The target is amicyanin from Rhodanobacter.

Target sequence: MKKTMTLPNIRRYGMSCMTACLWLLSATFSVQASTPTQGVDISKMAFRPGDMTVKPGTKVTWTNRDQIPHTVTSKDKGGVLTSQGLDTGDSYSYTFTQPGDYVYFCTVHPFMIGVVHVRK

Starting binder sequence: QRYRRIYEEEYARYGYLDRFSPEHREELIEGMRRYFRREGRPELAERLLAEARKSPNPSEALMRLFLKVLDQ

The two are predicted to dock like this:
């Protein structure tokens, strides 16, 4: 007695094609990650916002919009924020990796206070 | 003492002294008020301002009084 007829390859070929397409779509959707970023404007002798909360790994960029220079300097001696003088349009960036509260000020205008809260 | 020394070094380095035009004066005053508001001492800002206004150079006097408070 002869073997039963095998089904046509169409379903196997079609499933292979669909599987390959799904694989390619998965690859394309998994590509793009960027560093989280946040901006702080320095204007009218203030950090704007002056109080912010970010996740670990966030890059914060301060940009001076005032006609006078400012700095971004940790309040604690030896702290991680240590900008040079920022002239109009200059920027300073720092990426926060450790949770905590980071209080900073302008060394030229010490009443200018800001804080970055880093929270998981 | 820390804040006075830091201020004097930045002052010498960047040379922005007589930029106390009327609009910068108002921003400096508001910055001072904002600071003491955060500290829970808004009346101290007004006392320092009143004292500074007696000086022939009120903006400089205000900054010197403020640095004195910080260096406690």

Every structure and binding outcome described here was computed, not measured.

Round 1 made the changes Tyr7→Ser/Tyr16→Met in the binder. Tyr7, in helix 1, had grazed the target's Thr107 and Val108, and Tyr16, in a loop, had just reached Val108. The variant was expected to be a weaker binder than the starting design, which remained the baseline. It could not be placed reliably on the target. Losing aromatic surface may have mattered, but the two changes could not be judged separately.

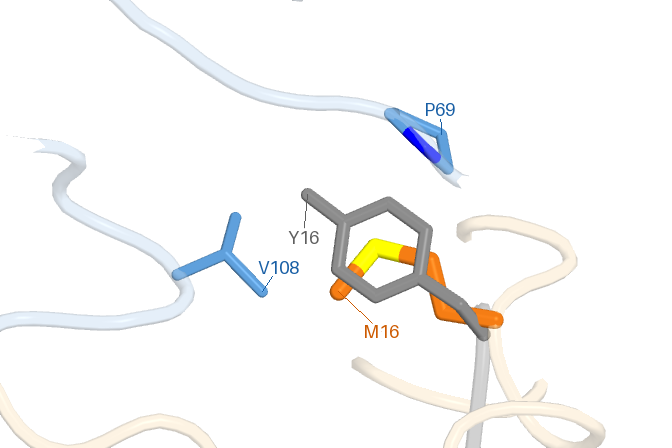
Tyr16→Met overlaid on the baseline pose near Pro69 and Val108, with the old side chain gray, the new one orange and target residues blue. Throughout, dashed lines are the polar contacts of just the one model drawn; the text follows the consensus of the predictions, so the two can differ.

Round 2 tried His24→Val in helix 2, where the histidine lay against the target's Ile68. A weaker binder was expected, and no dependable pose emerged. Although valine is hydrophobic, it may have been too short to replace the ring.

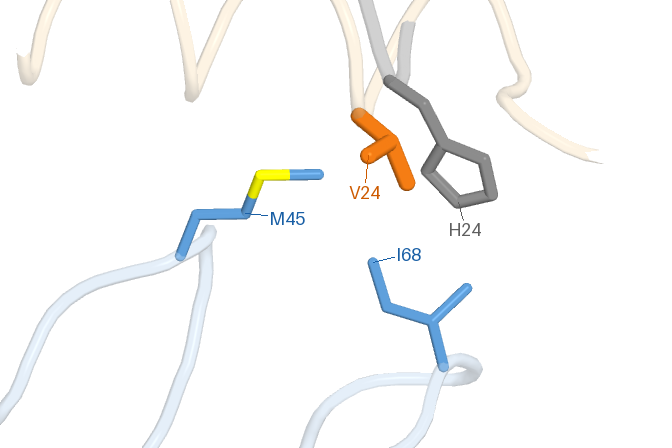
His24→Val overlaid on the baseline pose near the target's Met45 and Ile68.

Round 3 introduced Leu28→Gln, also in helix 2. The leucine had packed against the target's Met45 and Phe111. This variant was expected to be a weaker binder, and its position on the target was uncertain. A polar amide probably suited these nonpolar neighbors poorly.

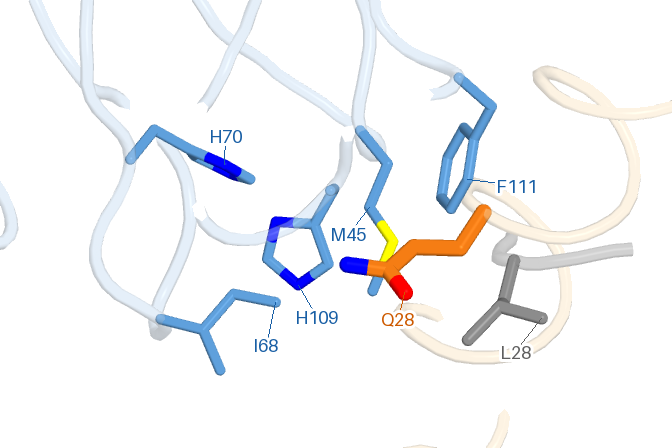
Leu28→Gln overlaid on the baseline pose among the target's Met45, Ile68, His109 and Phe111.

In round 4, Arg34→Lys replaced a helix 2 residue that hydrogen-bonded to the backbone of the target's Met45. The prediction was a weaker binder, with no trustworthy pose. Lysine kept the positive charge, so arginine's longer reach and broad hydrogen-bonding tip may have been what counted.

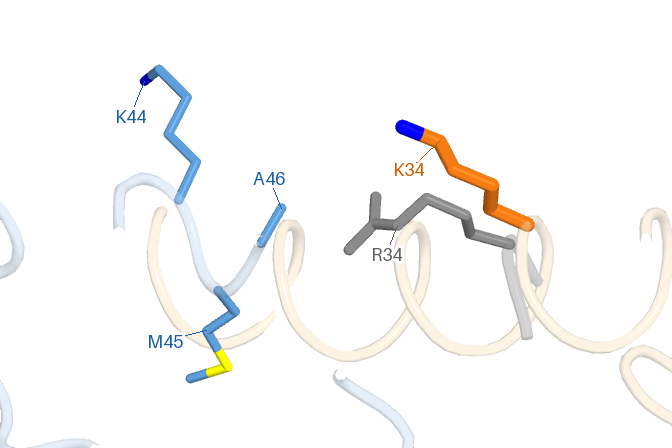
Arg34→Lys overlaid on the baseline pose beside the target's Lys44, Met45 and Ala46.

Round 5 made Arg19→Leu at a loop position that had no consistent contact with the target. The design was expected to be a weaker binder and could not be positioned with confidence. The contacts did not explain this.

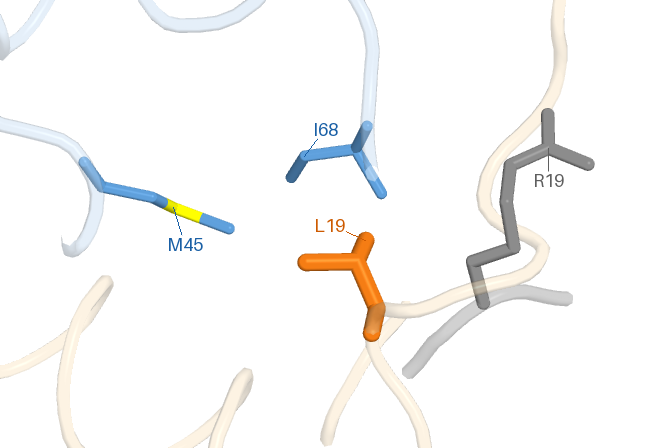
Arg19→Leu overlaid on the baseline pose with the target's Met45 and Ile68.

Round 6 combined Arg2→Asp/Leu28→Met. Arg2, in helix 1, had hydrogen-bonded to the backbone of the target's Lys75, while Leu28 had touched the target's Met45 and Phe111. The pair was expected to give a much stronger binder, and both changes entered the baseline. Asp2 made no lasting target contact, Met28 packed on Phe111, and the binder's Leu67 now reached the target's Pro110. Flexible methionine may have fitted the aromatic ring better, or aspartate may have stabilized the start of the helix, but neither change was tested alone.

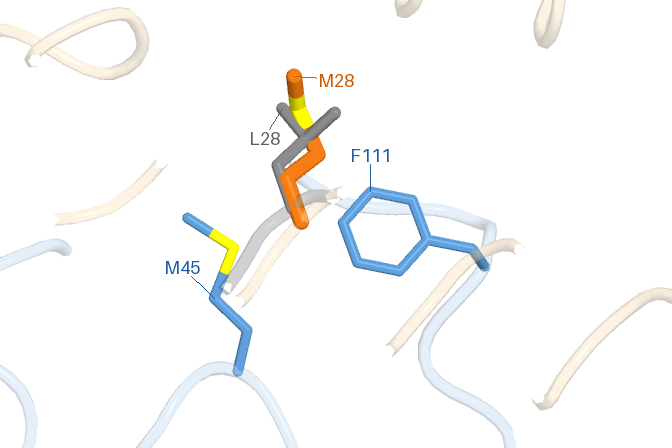
Leu28→Met beside the target's Met45 and Phe111.

Round 7 tried Arg34→Val, removing the side chain that bonded to the backbone of the target's Met45. A much weaker binder was expected, and the pose was unresolved. Valine's side chain cannot form hydrogen bonds, so the result again suggested a need for arginine's long polar reach.

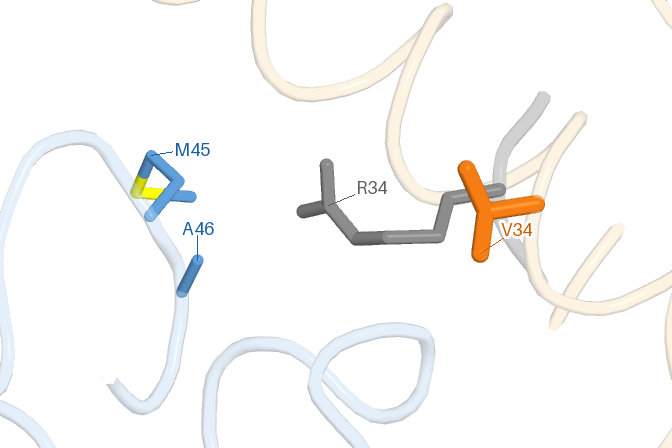
Arg34→Val near the target's Met45 and Ala46.

In round 8, Leu17→Lys altered a loop residue that had rested on the target's Pro69. The variant was expected to be a much stronger binder and became the baseline. Lys17 had no regular target contact, and the binder's Leu67 left the target's Pro110. However, the binder's Tyr14 gained packing on the target's Thr71 and Gln84, plus a hydrogen bond to Gln84. The benefit was perhaps indirect, with a solvent-friendly lysine letting the end of helix 1 settle differently.

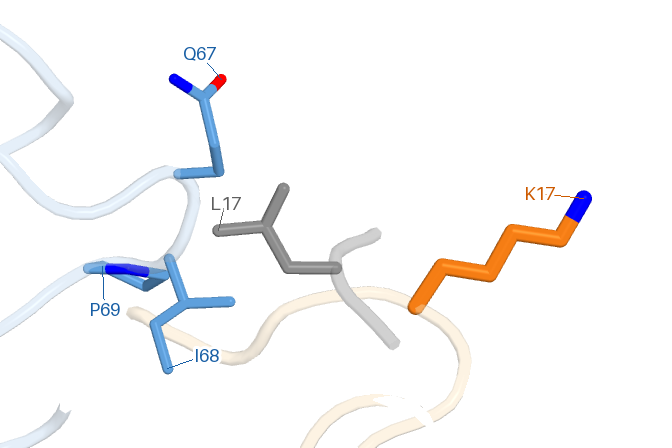
Leu17→Lys near the target's Gln67, Ile68 and Pro69.

Round 9 tested Tyr7→Leu, where the tyrosine now packed on the target's Val108. The expected result was a much weaker binder. The pose shifted, and Leu7 met the target's Phe105, Thr107 and Pro110. The binder's Tyr3 and Tyr14 lost their hydrogen bonds to the target's Lys75 and Gln84, respectively. The large ring at position 7 may have held helix 1 in register.

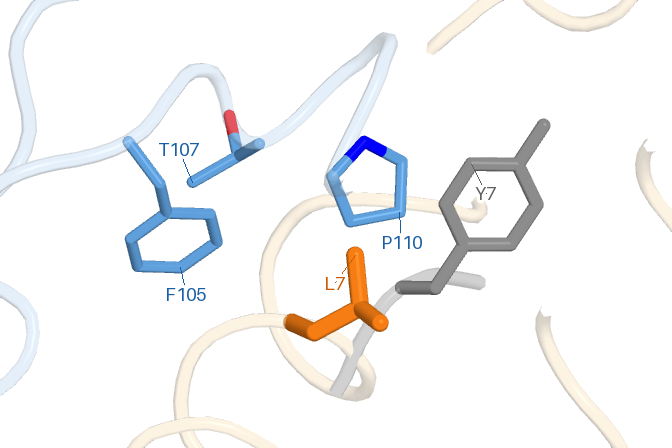
Tyr7→Leu near the target's Phe105, Thr107 and Pro110, with the old binder overlaid on the new pose.

Round 10 made Glu10→Ala in helix 1. The glutamate had both packed against the target's Thr107 and hydrogen-bonded to it. This design was expected to be a stronger binder, and it was adopted as the baseline. Ala10 touched Thr107 and Val108, while the binder's Ile6 and Leu67 gained contact with the target's Phe105 and Pro110, respectively. A small side chain probably let the helix sit closer without burying a charge, which outweighed the lost bond.

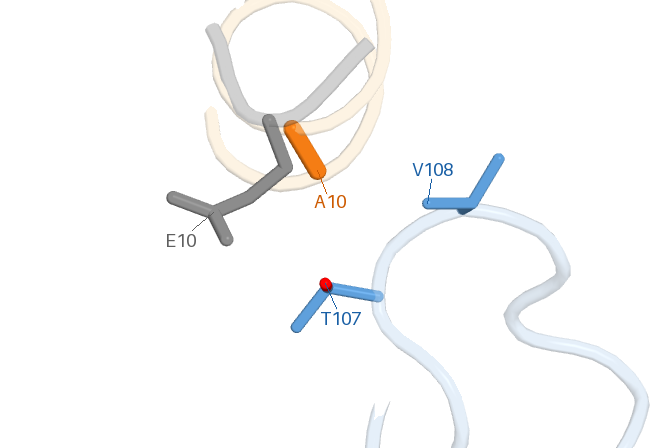
Glu10→Ala against the target's Thr107 and Val108.

Round 11 reversed a charge in helix 2 with Glu27→Arg. The glutamate had lain against the target's Lys44 and Met45, close to the similarly charged Asp66. A much weaker binder was expected, and no reliable pose was found. Repulsion from Lys44 may have exceeded any relief near Asp66.

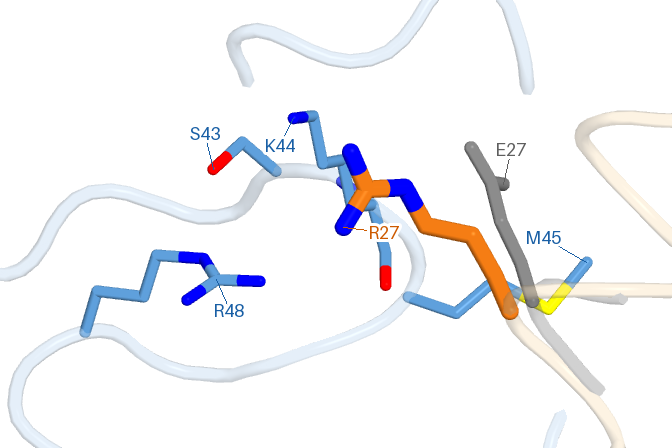
Glu27→Arg overlaid on the baseline pose near the target's Lys44, Met45 and Arg48.

Round 12 tried Ala10→Leu, where alanine sat against the target's Thr107 and Val108. The variant was expected to be a much weaker binder. Leu10 touched only Val108. Despite some gains elsewhere, the binder's Tyr3, Ile6 and Tyr7 lost interactions with the target's Lys75, Phe105 and Pro110, respectively. As with glutamate, the larger side chain seemed to hold helix 1 away.

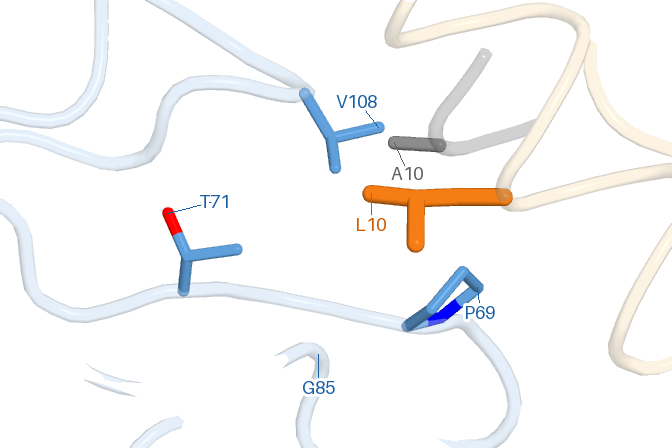
Ala10→Leu near the target's Pro69, Thr71, Gly85 and Val108, with the old binder overlaid on the new pose.

In round 13, Tyr14→Ile replaced a helix 1 residue that packed on the target's Thr71, Gln84 and Gly85 and hydrogen-bonded to Gln84. The design was expected to be about as strong a binder as the baseline, which was retained. Ile14 packed on the target's Pro69 and Gly85, and the binder's Met63 moved from the target's Phe111 to His109. New packing apparently offset the losses, suggesting that the tyrosine's hydrogen bond was dispensable.

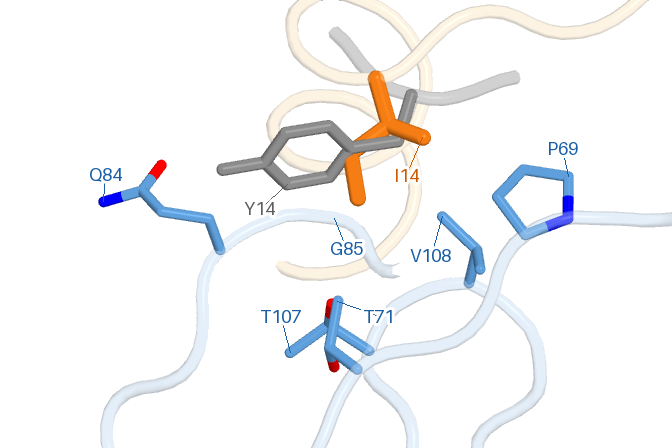
Tyr14→Ile among the target's Pro69, Thr71, Gln84 and Gly85.

Round 14 made Glu27→Ala, shortening the side chain that lay on the target's Lys44 and Met45 near Asp66. The prediction was a much weaker binder. Ala27 kept Met45 but lost Lys44, and the binder's Arg38 came off the target's Ile113. Together with the arginine variant, this suggested that a negative charge beside Lys44 was worth its proximity to Asp66.

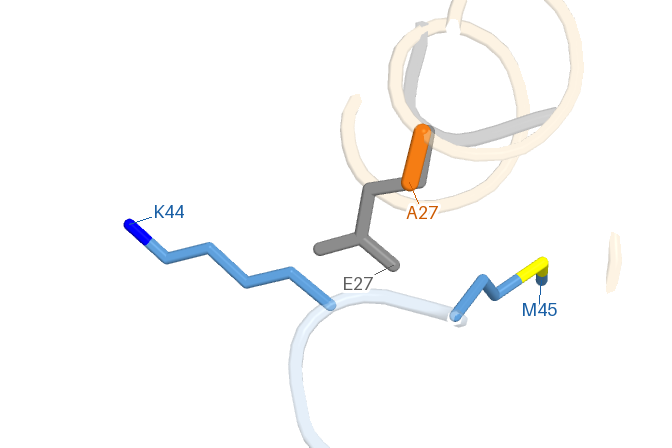
Glu27→Ala beside the target's Lys44 and Met45.

Round 15 introduced Phe66→Val in helix 4, where the ring had packed on the target's Pro110 and Phe111. This was expected to be a much weaker binder, and its placement was uncertain. Valine was probably too small to cover both target rings.

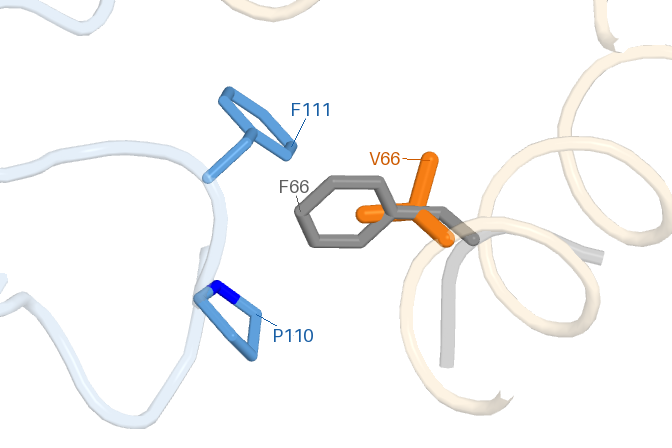
Phe66→Val overlaid on the baseline pose at the target's Pro110 and Phe111.

Round 16 tested Met28→Val at the binder's helix 2 contact with the target's Phe111. A much weaker binder was expected. Val28 still touched Phe111, but the binder's Tyr3 and Tyr16 lost hydrogen bonds to the target's Lys75 and His109, respectively. Hydrophobicity alone seemed insufficient here, and the short, branched side chain may have altered how the whole binder sat.

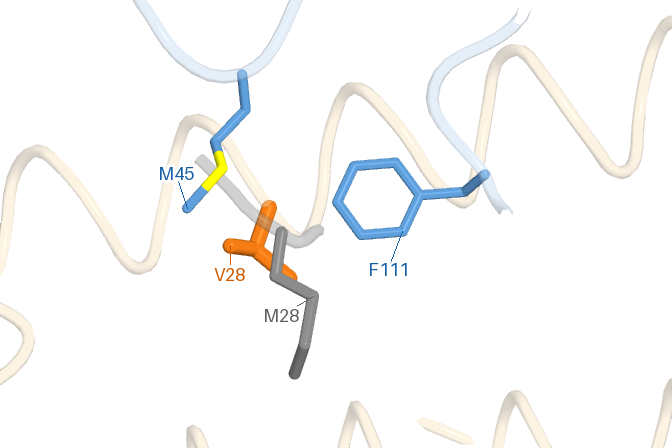
Met28→Val near the target's Met45 and Phe111.

In round 17, Arg13→Ser replaced a helix 1 residue that hydrogen-bonded to the target's Gln84. The variant was expected to be a much weaker binder. Ser13 made no stable target contact, and helix 1 rearranged its packing: the binder's Tyr11 gained the target's Ile68 and Val108, while the binder's Ile6 lost the target's Phe105. Serine was presumably too short to tether the helix to Gln84.

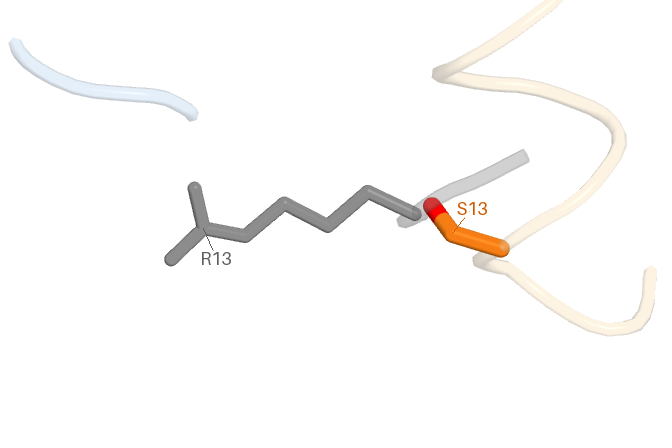
Arg13→Ser with the old binder overlaid on the new pose and no target residue close enough to be drawn.

Round 18 combined Arg34→Tyr/Phe66→His. Arg34 had bonded to the backbone of the target's Met45, and Phe66 had covered the target's Pro110 and Phe111. The pair was expected to give a much weaker binder, with no credible pose. Both positions had been sensitive to single changes, so either could have been responsible.

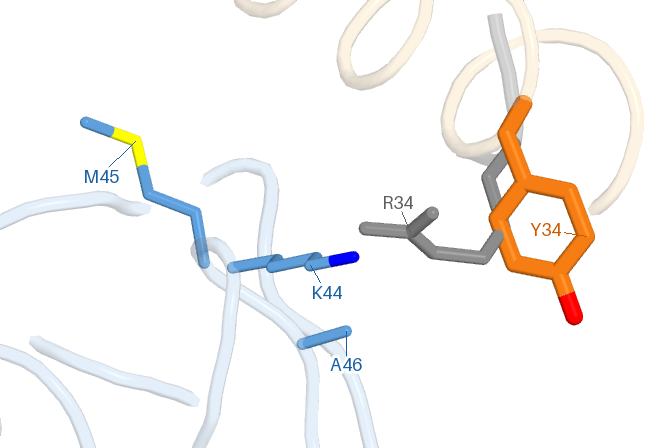
Arg34→Tyr overlaid on the baseline pose beside the target's Lys44, Met45 and Ala46.

The best design was the baseline from round 10, carrying Arg2→Asp/Glu10→Ala/Leu17→Lys/Leu28→Met. It was expected to be a much stronger binder than the starting design, and its interface was modelled with confidence.

Final binder sequence: QDYRRIYEEAYARYGYKDRFSPEHREEMIEGMRRYFRREGRPELAERLLAEARKSPNPSEALMRLFLKVLDQ

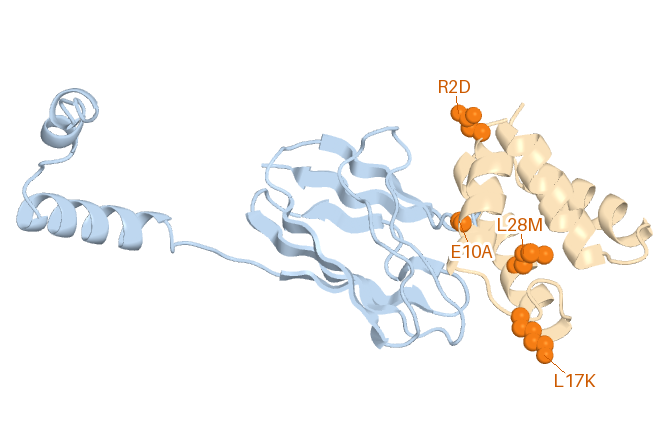
The final complex, with the target pale blue, the binder pale orange and the side chains that differ from the start as orange spheres.

The predictions favored a binder that covered the target's Pro110, Phe111 and Ile113 with large, mostly nonpolar side chains, supplied by binder Met28, Met32, Tyr35, Met63, Phe66 and Leu67. Along the target's Phe105, Thr107 and Val108, they favored a close-lying helix bearing Tyr3, Ile6, an aromatic Tyr7 and a small Ala10. Binder Tyr16 and His24 covered the target's Ile68, while binder position 14 accepted tyrosine or isoleucine and position 17 fared better with lysine than leucine.

Around this packing, the predictions favored long polar side chains: binder Arg13 reaching the target's Gln84, Arg34 reaching the backbone of the target's Met45, and Glu27 lying beside the target's Lys44. They disfavored shortening those residues, placing a positive charge at binder position 27, adding bulk at position 10, putting glutamine at position 28, and substituting valine at positions 24, 28 or 66.